Refining a minibinder against a FabA-like domain-containing protein

The starting design is a 90-residue minibinder that lays one of its strands alongside a strand of the target and rests a neighbouring hairpin against a target helix. The target is a FabA-like domain-containing protein from Chromatiaceae, possibly just one domain of it. All structures and binding effects here are computed, and none has been measured.

Target sequence: MQTSRMPTRRISIPLEHPVFEGHFPGRPIMPGSLLIDLVLAAWENSGGDPVTSVPSVKFHRPVAPGDTLVLHFTPTITGTGAGVRFTCLREETLVCSGLLAPQAP

Starting design: SLNPDYDDVVRFLREAMEEASSKEEAAEKLREKIEERYGVPVDVEIEPVVTLRGIPMLMIEIVDKEPPDYPTRFALDDEDFKEFVERFGQ

The two are predicted to dock like this:
Amino acid sequence: MQTSRMPTRRISIPLEHPVFEGHFPGRPIMPGSLLIDLVLAAWENSGGDPVTSVPSVKFHRPVAPGDTLVLHFTPTITGTGAGVRFTCLREETLVCSGLLAPQAP
Amino acid sequence: SLNPDYDDVVRFLREAMEEASSKEEAAEKLREKIEERYGVPVDVEIEPVVTLRGIPMLMIEIVDKEPPDYPTRFALDDEDFKEFVERFGQ
Repeated sequence: MQTSRMPTRRISIPLEHPVFEGHFPGRPIMPGSLLIDLVLAAWENSGGDPVTSVPSVKFHRPVAPGDTLVLHFTPTITGTGAGVRFTCLREETLVCSGLLAPQAP
Repeated sequence: SLNPDYDDVVRFLREAMEEASSKEEAAEKLREKIEERYGVPVDVEIEPVVTLRGIPMLMIEIVDKEPPDYPTRFALDDEDFKEFVERFGQ
């Protein structure tokens, strides 16, 4: 029995967003909560089931406006059942990884 | 280099919340537990957040102080978010 491969998506971080105001003059850094919402949007846009929780995330490197990320989604088993692992790469470097717990169809 | 284990961070957080009377004290106790476990001086911040999509998460930021590097950050689930807010407020 083979598991299905989930899609790969490419996203570009907007150069301007209201959340960047006051988020560090001279060196704007993407807040982790915004990055997670962008990952969720990419998951939904690729046809993924709605997410009800995000069991864990680790942020390995900063993400800045104008960065382009490649997102990979992989089916996995979590402590609470079936879920999805994601990774965010910038130029082959891991910047973020974590787990999503989408609702079953 | 410092690469804290997720399960250690969750366990230490829960211990720190039991021992502390404020969110500042919880962060200090978590800092102490991480330094003892890993032998590296760090700073720690704990912040409950709700994303624009409405996902509650408890954000933990751990900064290696020697040499300073990009913080390792974790997002913990809604159960840890709720417990932190109930104990210490926003």

Binder R73 and A75 pair backbone to backbone with target F59 and V57. In the hairpin, binder T51, L52 and R53 hydrogen-bond to target D37, and R53 also forms a salt bridge with target E44. Binder I55, M57 and M59 supply nonpolar packing, while binder N3, Y6 and Y70 meet the target strand and its flanking loops. Replacements always refer to the binder.

Step 1, L52Q+R53V+Y70R+R73E, is predicted to be severely damaging relative to the starting design. The variant cannot be placed reliably, so its contacts are unknown. Valine could not keep the salt bridge from binder R53 to target E44, which may contribute, but no single replacement can be blamed.

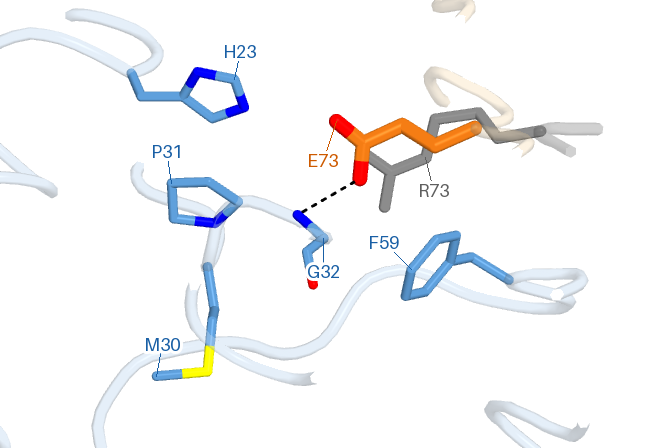
R73E near target H23, M30 and F59, with the old side chain in gray, the new one in orange and target residues in blue. Only one of the repeated predictions is pictured each time, with dashes for its possible hydrogen bonds; only those that persist from model to model count as bonds in the text.

Step 2 tries Y6S+T51N+I55W+R73Y, also predicted to be strongly damaging. No dependable binding arrangement emerges. Binder T51 originally fits against target S33 and D37, and binder I55 against target L40 and V54. Reshaping both could unseat the hairpin, though the other replacements may matter as much.

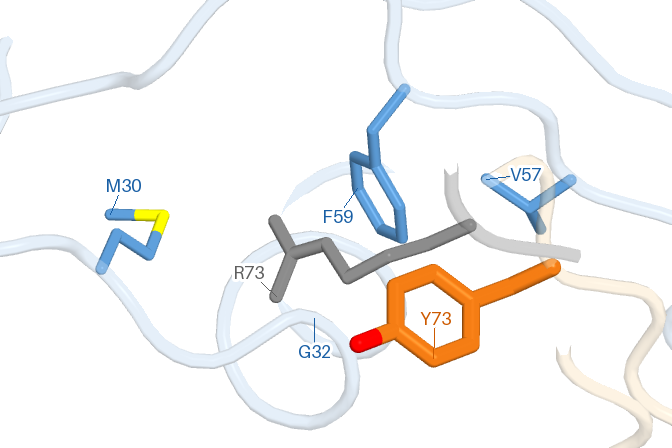
R73Y beside target M30, G32, V57 and F59.

In step 3, Y70K is predicted to be tolerated, with essentially no change. The tyrosine, in a binder loop, lies against target H60, R61 and P62, whereas lysine finds no lasting partner. That ring packing therefore seems to add little. The starting design stays in place.

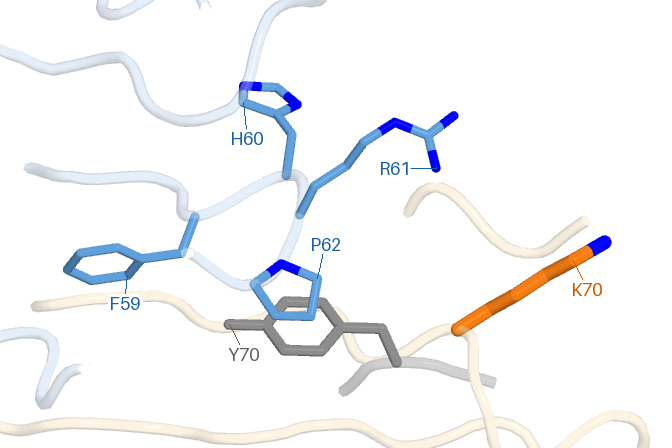
Y70K next to target H60, R61 and P62.

Y70Q, in step 4, is likewise predicted to be tolerated, and is not adopted. Glutamine only grazes target H60 and R61. Two flexible polar residues have now stood in for the ring without evident cost, suggesting a permissive position at the interface rim.

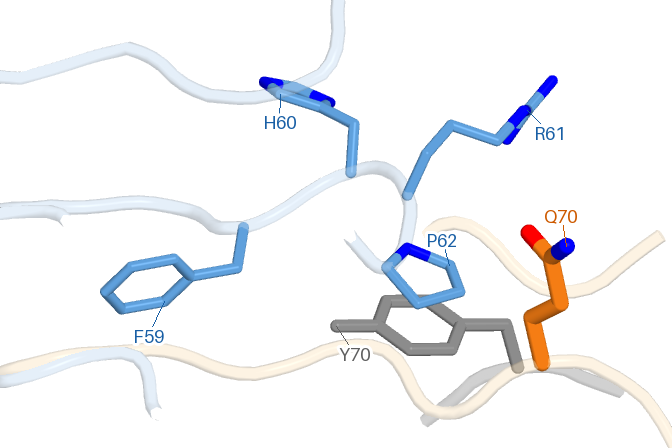
Y70Q with target F59, H60, R61 and P62.

Step 5 makes T72V, which is predicted to be advantageous and gives a new best design so far. The residue sits in the binder's pairing strand and only brushes target K58 and F59, before and after. Elsewhere, binder I55 gains packing with target T52, and binder Y70 trades target R61 for I29. The direct contacts do not explain the gain, but valine favors strands and may steady this one.

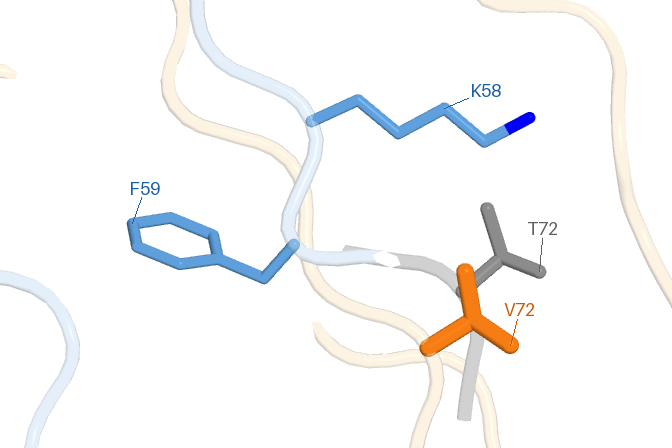
T72V alongside target K58 and F59.

For step 6, A75T+D77S, the prediction is heavily damaging. Threonine keeps the strand pairing and packing with target V57 and even adds a hydrogen bond to its backbone. Meanwhile, serine gives up most of the contact that binder loop residue D77 has with target P55. Either that loss or crowding by the branched threonine could be responsible. An extra hydrogen bond does not guarantee a better design.

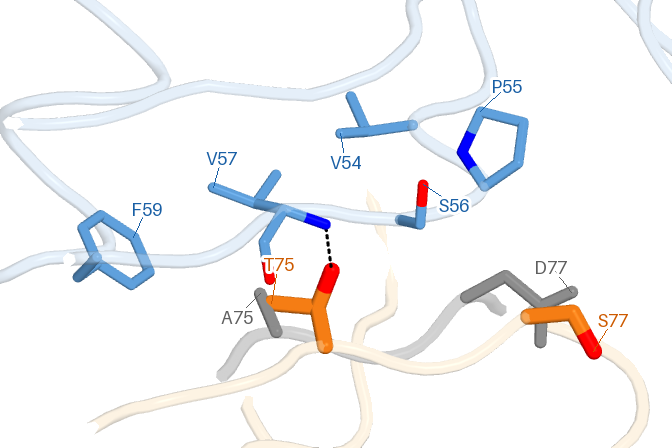
A75T+D77S near target P55, S56 and V57.

Step 7, M59F+A75Q, is predicted to be very damaging too, and leaves the binder's placement uncertain. Beforehand, binder M59 leans on target F59 and binder A75 on target V57. Both replacements add bulk where the sheets meet, which might hold the paired backbones apart.

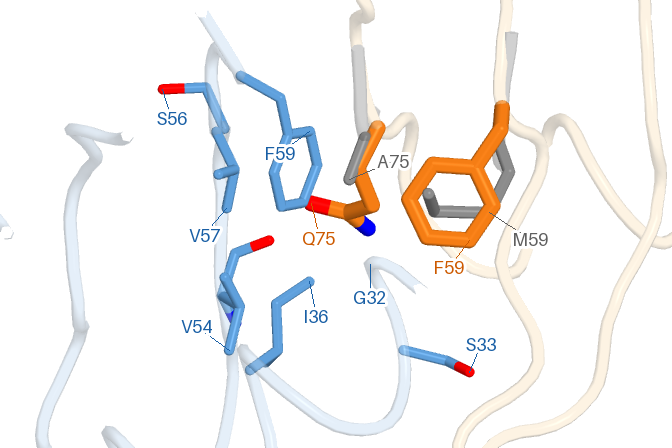
M59F+A75Q among target S33, I36, V57 and F59.

N3R+L52Y+I55W+A75V follows in step 8 and is predicted to be severely damaging. Without a trustworthy complex, only the old contacts offer clues. Arginine brings positive charge to where binder N3 hydrogen-bonds with target K58, tryptophan enlarges a side chain already nestled against target L40, T52 and V54, and valine adds a branch beside target V57. Their effects cannot be separated.

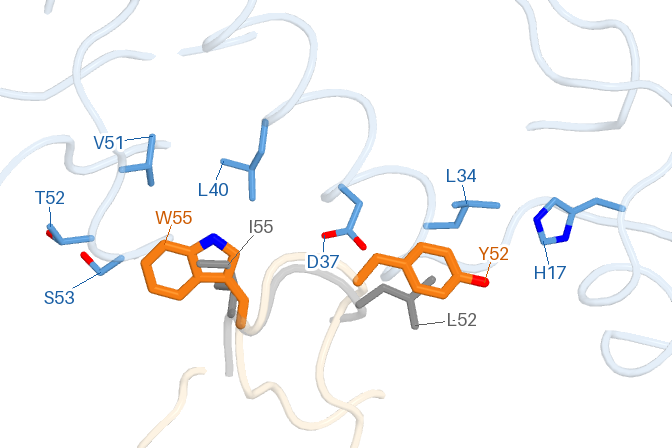
L52Y+I55W around target L34, D37, L40 and T52.

Step 9 combines T51K+M59D+A75V+L76W, again predicted to be strongly damaging. The model settles on no clear binding mode. Plausible causes include removing the binder T51 hydroxyl beside target D37 and putting a charge where binder M59 meets the ring of target F59. Binder L76 has only a glancing contact with target P55 to lose.

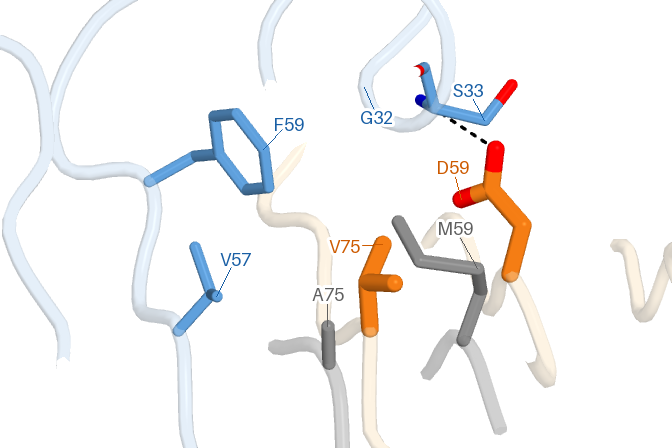
M59D+A75V with target G32, S33, V57 and F59.

In step 10, N3K alone is predicted to be damaging. This residue in the binder's N-terminal loop loses its hydrogen bond to target K58, as does the backbone of binder P4. New packing between binder Y6 and that lysine apparently fails to compensate. Repulsion between the positive side chains is a reasonable reading.

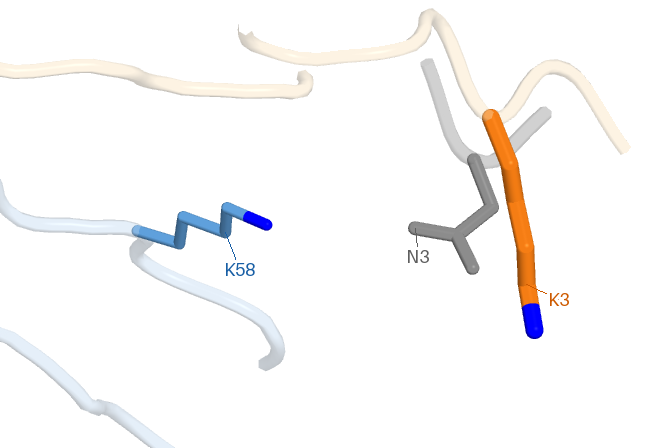
N3K and target K58.

Step 11, N3D+L52K, is predicted to be advantageous, and both replacements join T72V in the best design so far. Aspartate turns the hydrogen bond with target K58 into a salt bridge. Binder K52 holds target D37 through its backbone, just as leucine does. Given step 10, charge pairing is the likelier explanation, although N3D is not tested alone.

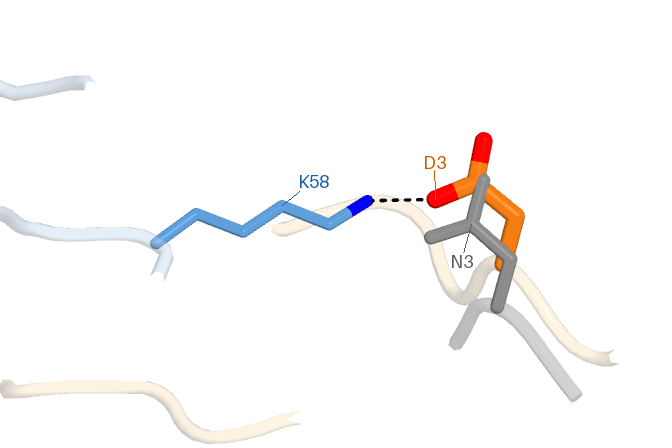
N3D and target K58.

A75W, in step 12, is predicted to be severely damaging by itself. Alanine sits against target V57 with the two backbones hydrogen-bonded, while the tryptophan variant has no credible docked position. The likely reason is that the strands cannot stay paired with so large a ring to accommodate.

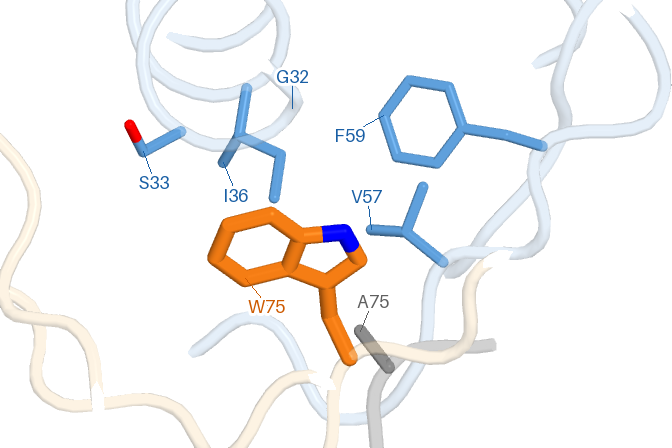
A75W amid target S33, I36, V57 and F59.

Step 13 brings Y6F+M57L+R73E+D80F, predicted to be advantageous, and the whole set is carried forward. In the first helix, binder F6 stays against target S56 but drops the hydrogen bond to the target P55 backbone. In the hairpin, binder L57 keeps contact with target V54 and lets go of S33 and I36. Binder E73 retains the pairing and packing with target F59 but loses arginine's hydrogen bond to the target M30 backbone. Binder position 80, in a helix, makes no persistent target contact either way.

These losses do not explain the gain, and no one replacement can take the credit. Glutamate might suit the charge of nearby target R61, or the binder's own fold might benefit. R73E also appears in step 1, so a damaging combination need not rule out each of its members.

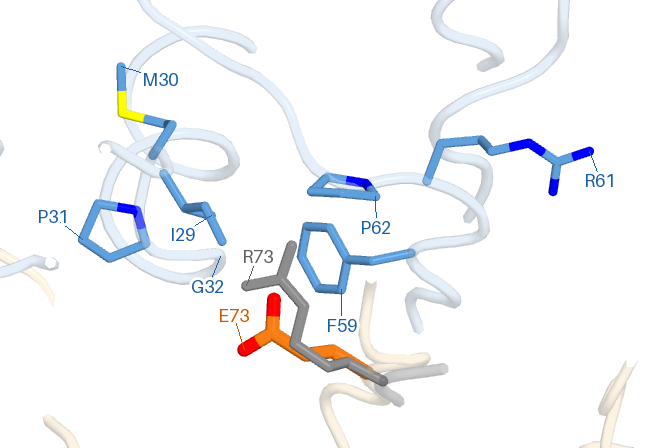
R73E near target M30, F59 and R61.

With D3H+R53L+I55Q+A75T, step 14 is predicted to be heavily damaging, and the resulting complex is too uncertain to read. The set removes the charges behind the salt bridges to target K58 and E44, offers a polar amide to target L40 and V54, and enlarges binder A75. Any of these could hurt.

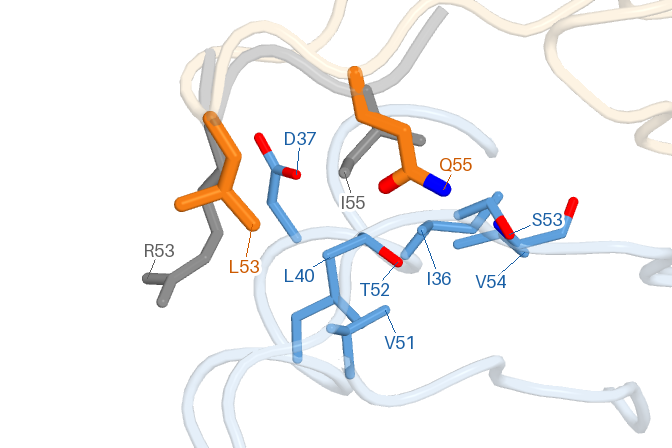
R53L+I55Q, overlaid on the earlier design's pose, with target D37, L40 and V54.

Step 15, E73Q+L76V, is predicted to be damaging. Both residues lie in the pairing strand, where glutamine keeps the backbone bonding and packing with target F59, and valine, like leucine, only skims target P55. The contacts leave this unexplained, though lost charge or altered packing within the binder could be involved.

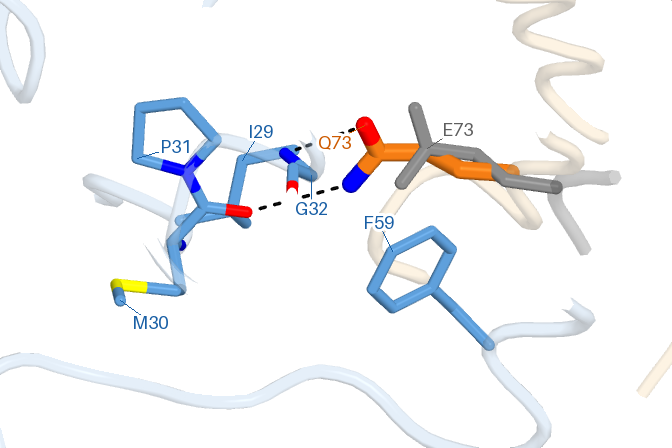
E73Q beside target I29, M30 and F59.

In step 16, L57F+V72A is predicted to be strongly damaging. Phenylalanine contacts target S33 and I36 instead of V54, and alanine loses the faint contact with target K58 and F59. The earlier methionine also reaches S33 and I36, so touching them is unlikely to be the problem in itself. The rigid ring may fit poorly, or removing valine may undo the benefit of step 5.

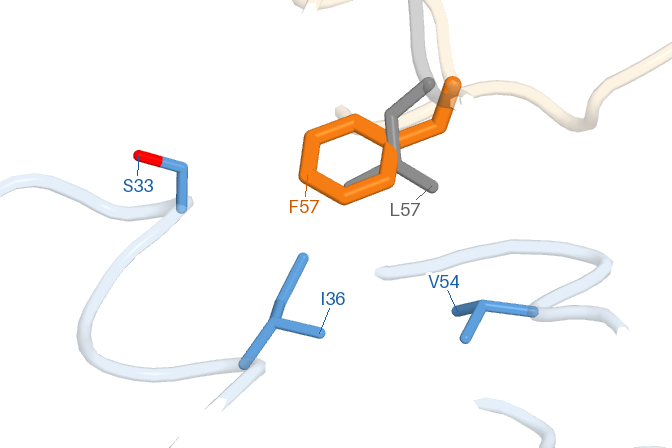
L57F with target S33, I36 and V54.

The overall best is the design from step 13, which carries N3D+Y6F+L52K+M57L+T72V+R73E+D80F. It is predicted to be far better than the start, and its interface is modelled with confidence.

Final design: SLDPDFDDVVRFLREAMEEASSKEEAAEKLREKIEERYGVPVDVEIEPVVTKRGIPLLMIEIVDKEPPDYPVEFALDDEFFKEFVERFGQ

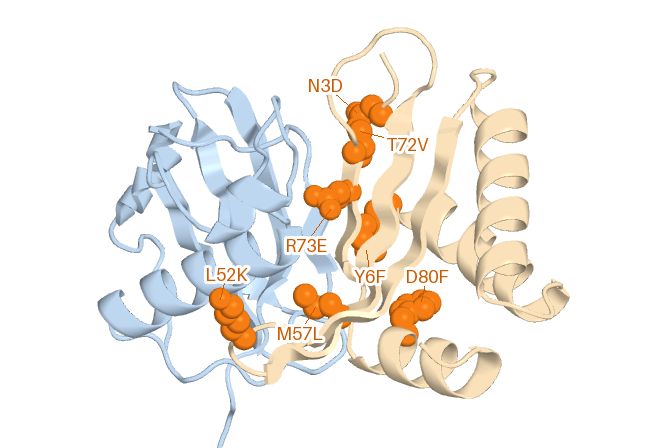
The whole final complex, with the target in pale blue, the binder in pale orange and side chains that differ from the start as orange spheres.

Against this target, the predictions favor a binder strand paired with target V57 and F59. That strand does best with a small alanine at binder position 75 and valine at 72, and the best design has glutamate at 73. Every variant that enlarges A75 fares much worse, although only tryptophan is tested alone. Facing target K58, the predictions favor aspartate at binder position 3 and disfavor lysine.

Along the target helix, the favored designs keep binder T51 and the following loop backbone bonded to target D37, with binder R53 reaching target E44. They also place aliphatic side chains at binder positions 55 and 57, by target L40 and V54, and retain binder M59. Binder position 70 accepts lysine or glutamine, and position 6 can keep its ring without the hydroxyl. The main thing to avoid is bulk at binder position 75. On the weaker evidence of combined replacements, the predictions also argue against large rings or polar groups at binder positions 55, 57 and 59, and against giving up binder T51 or R53.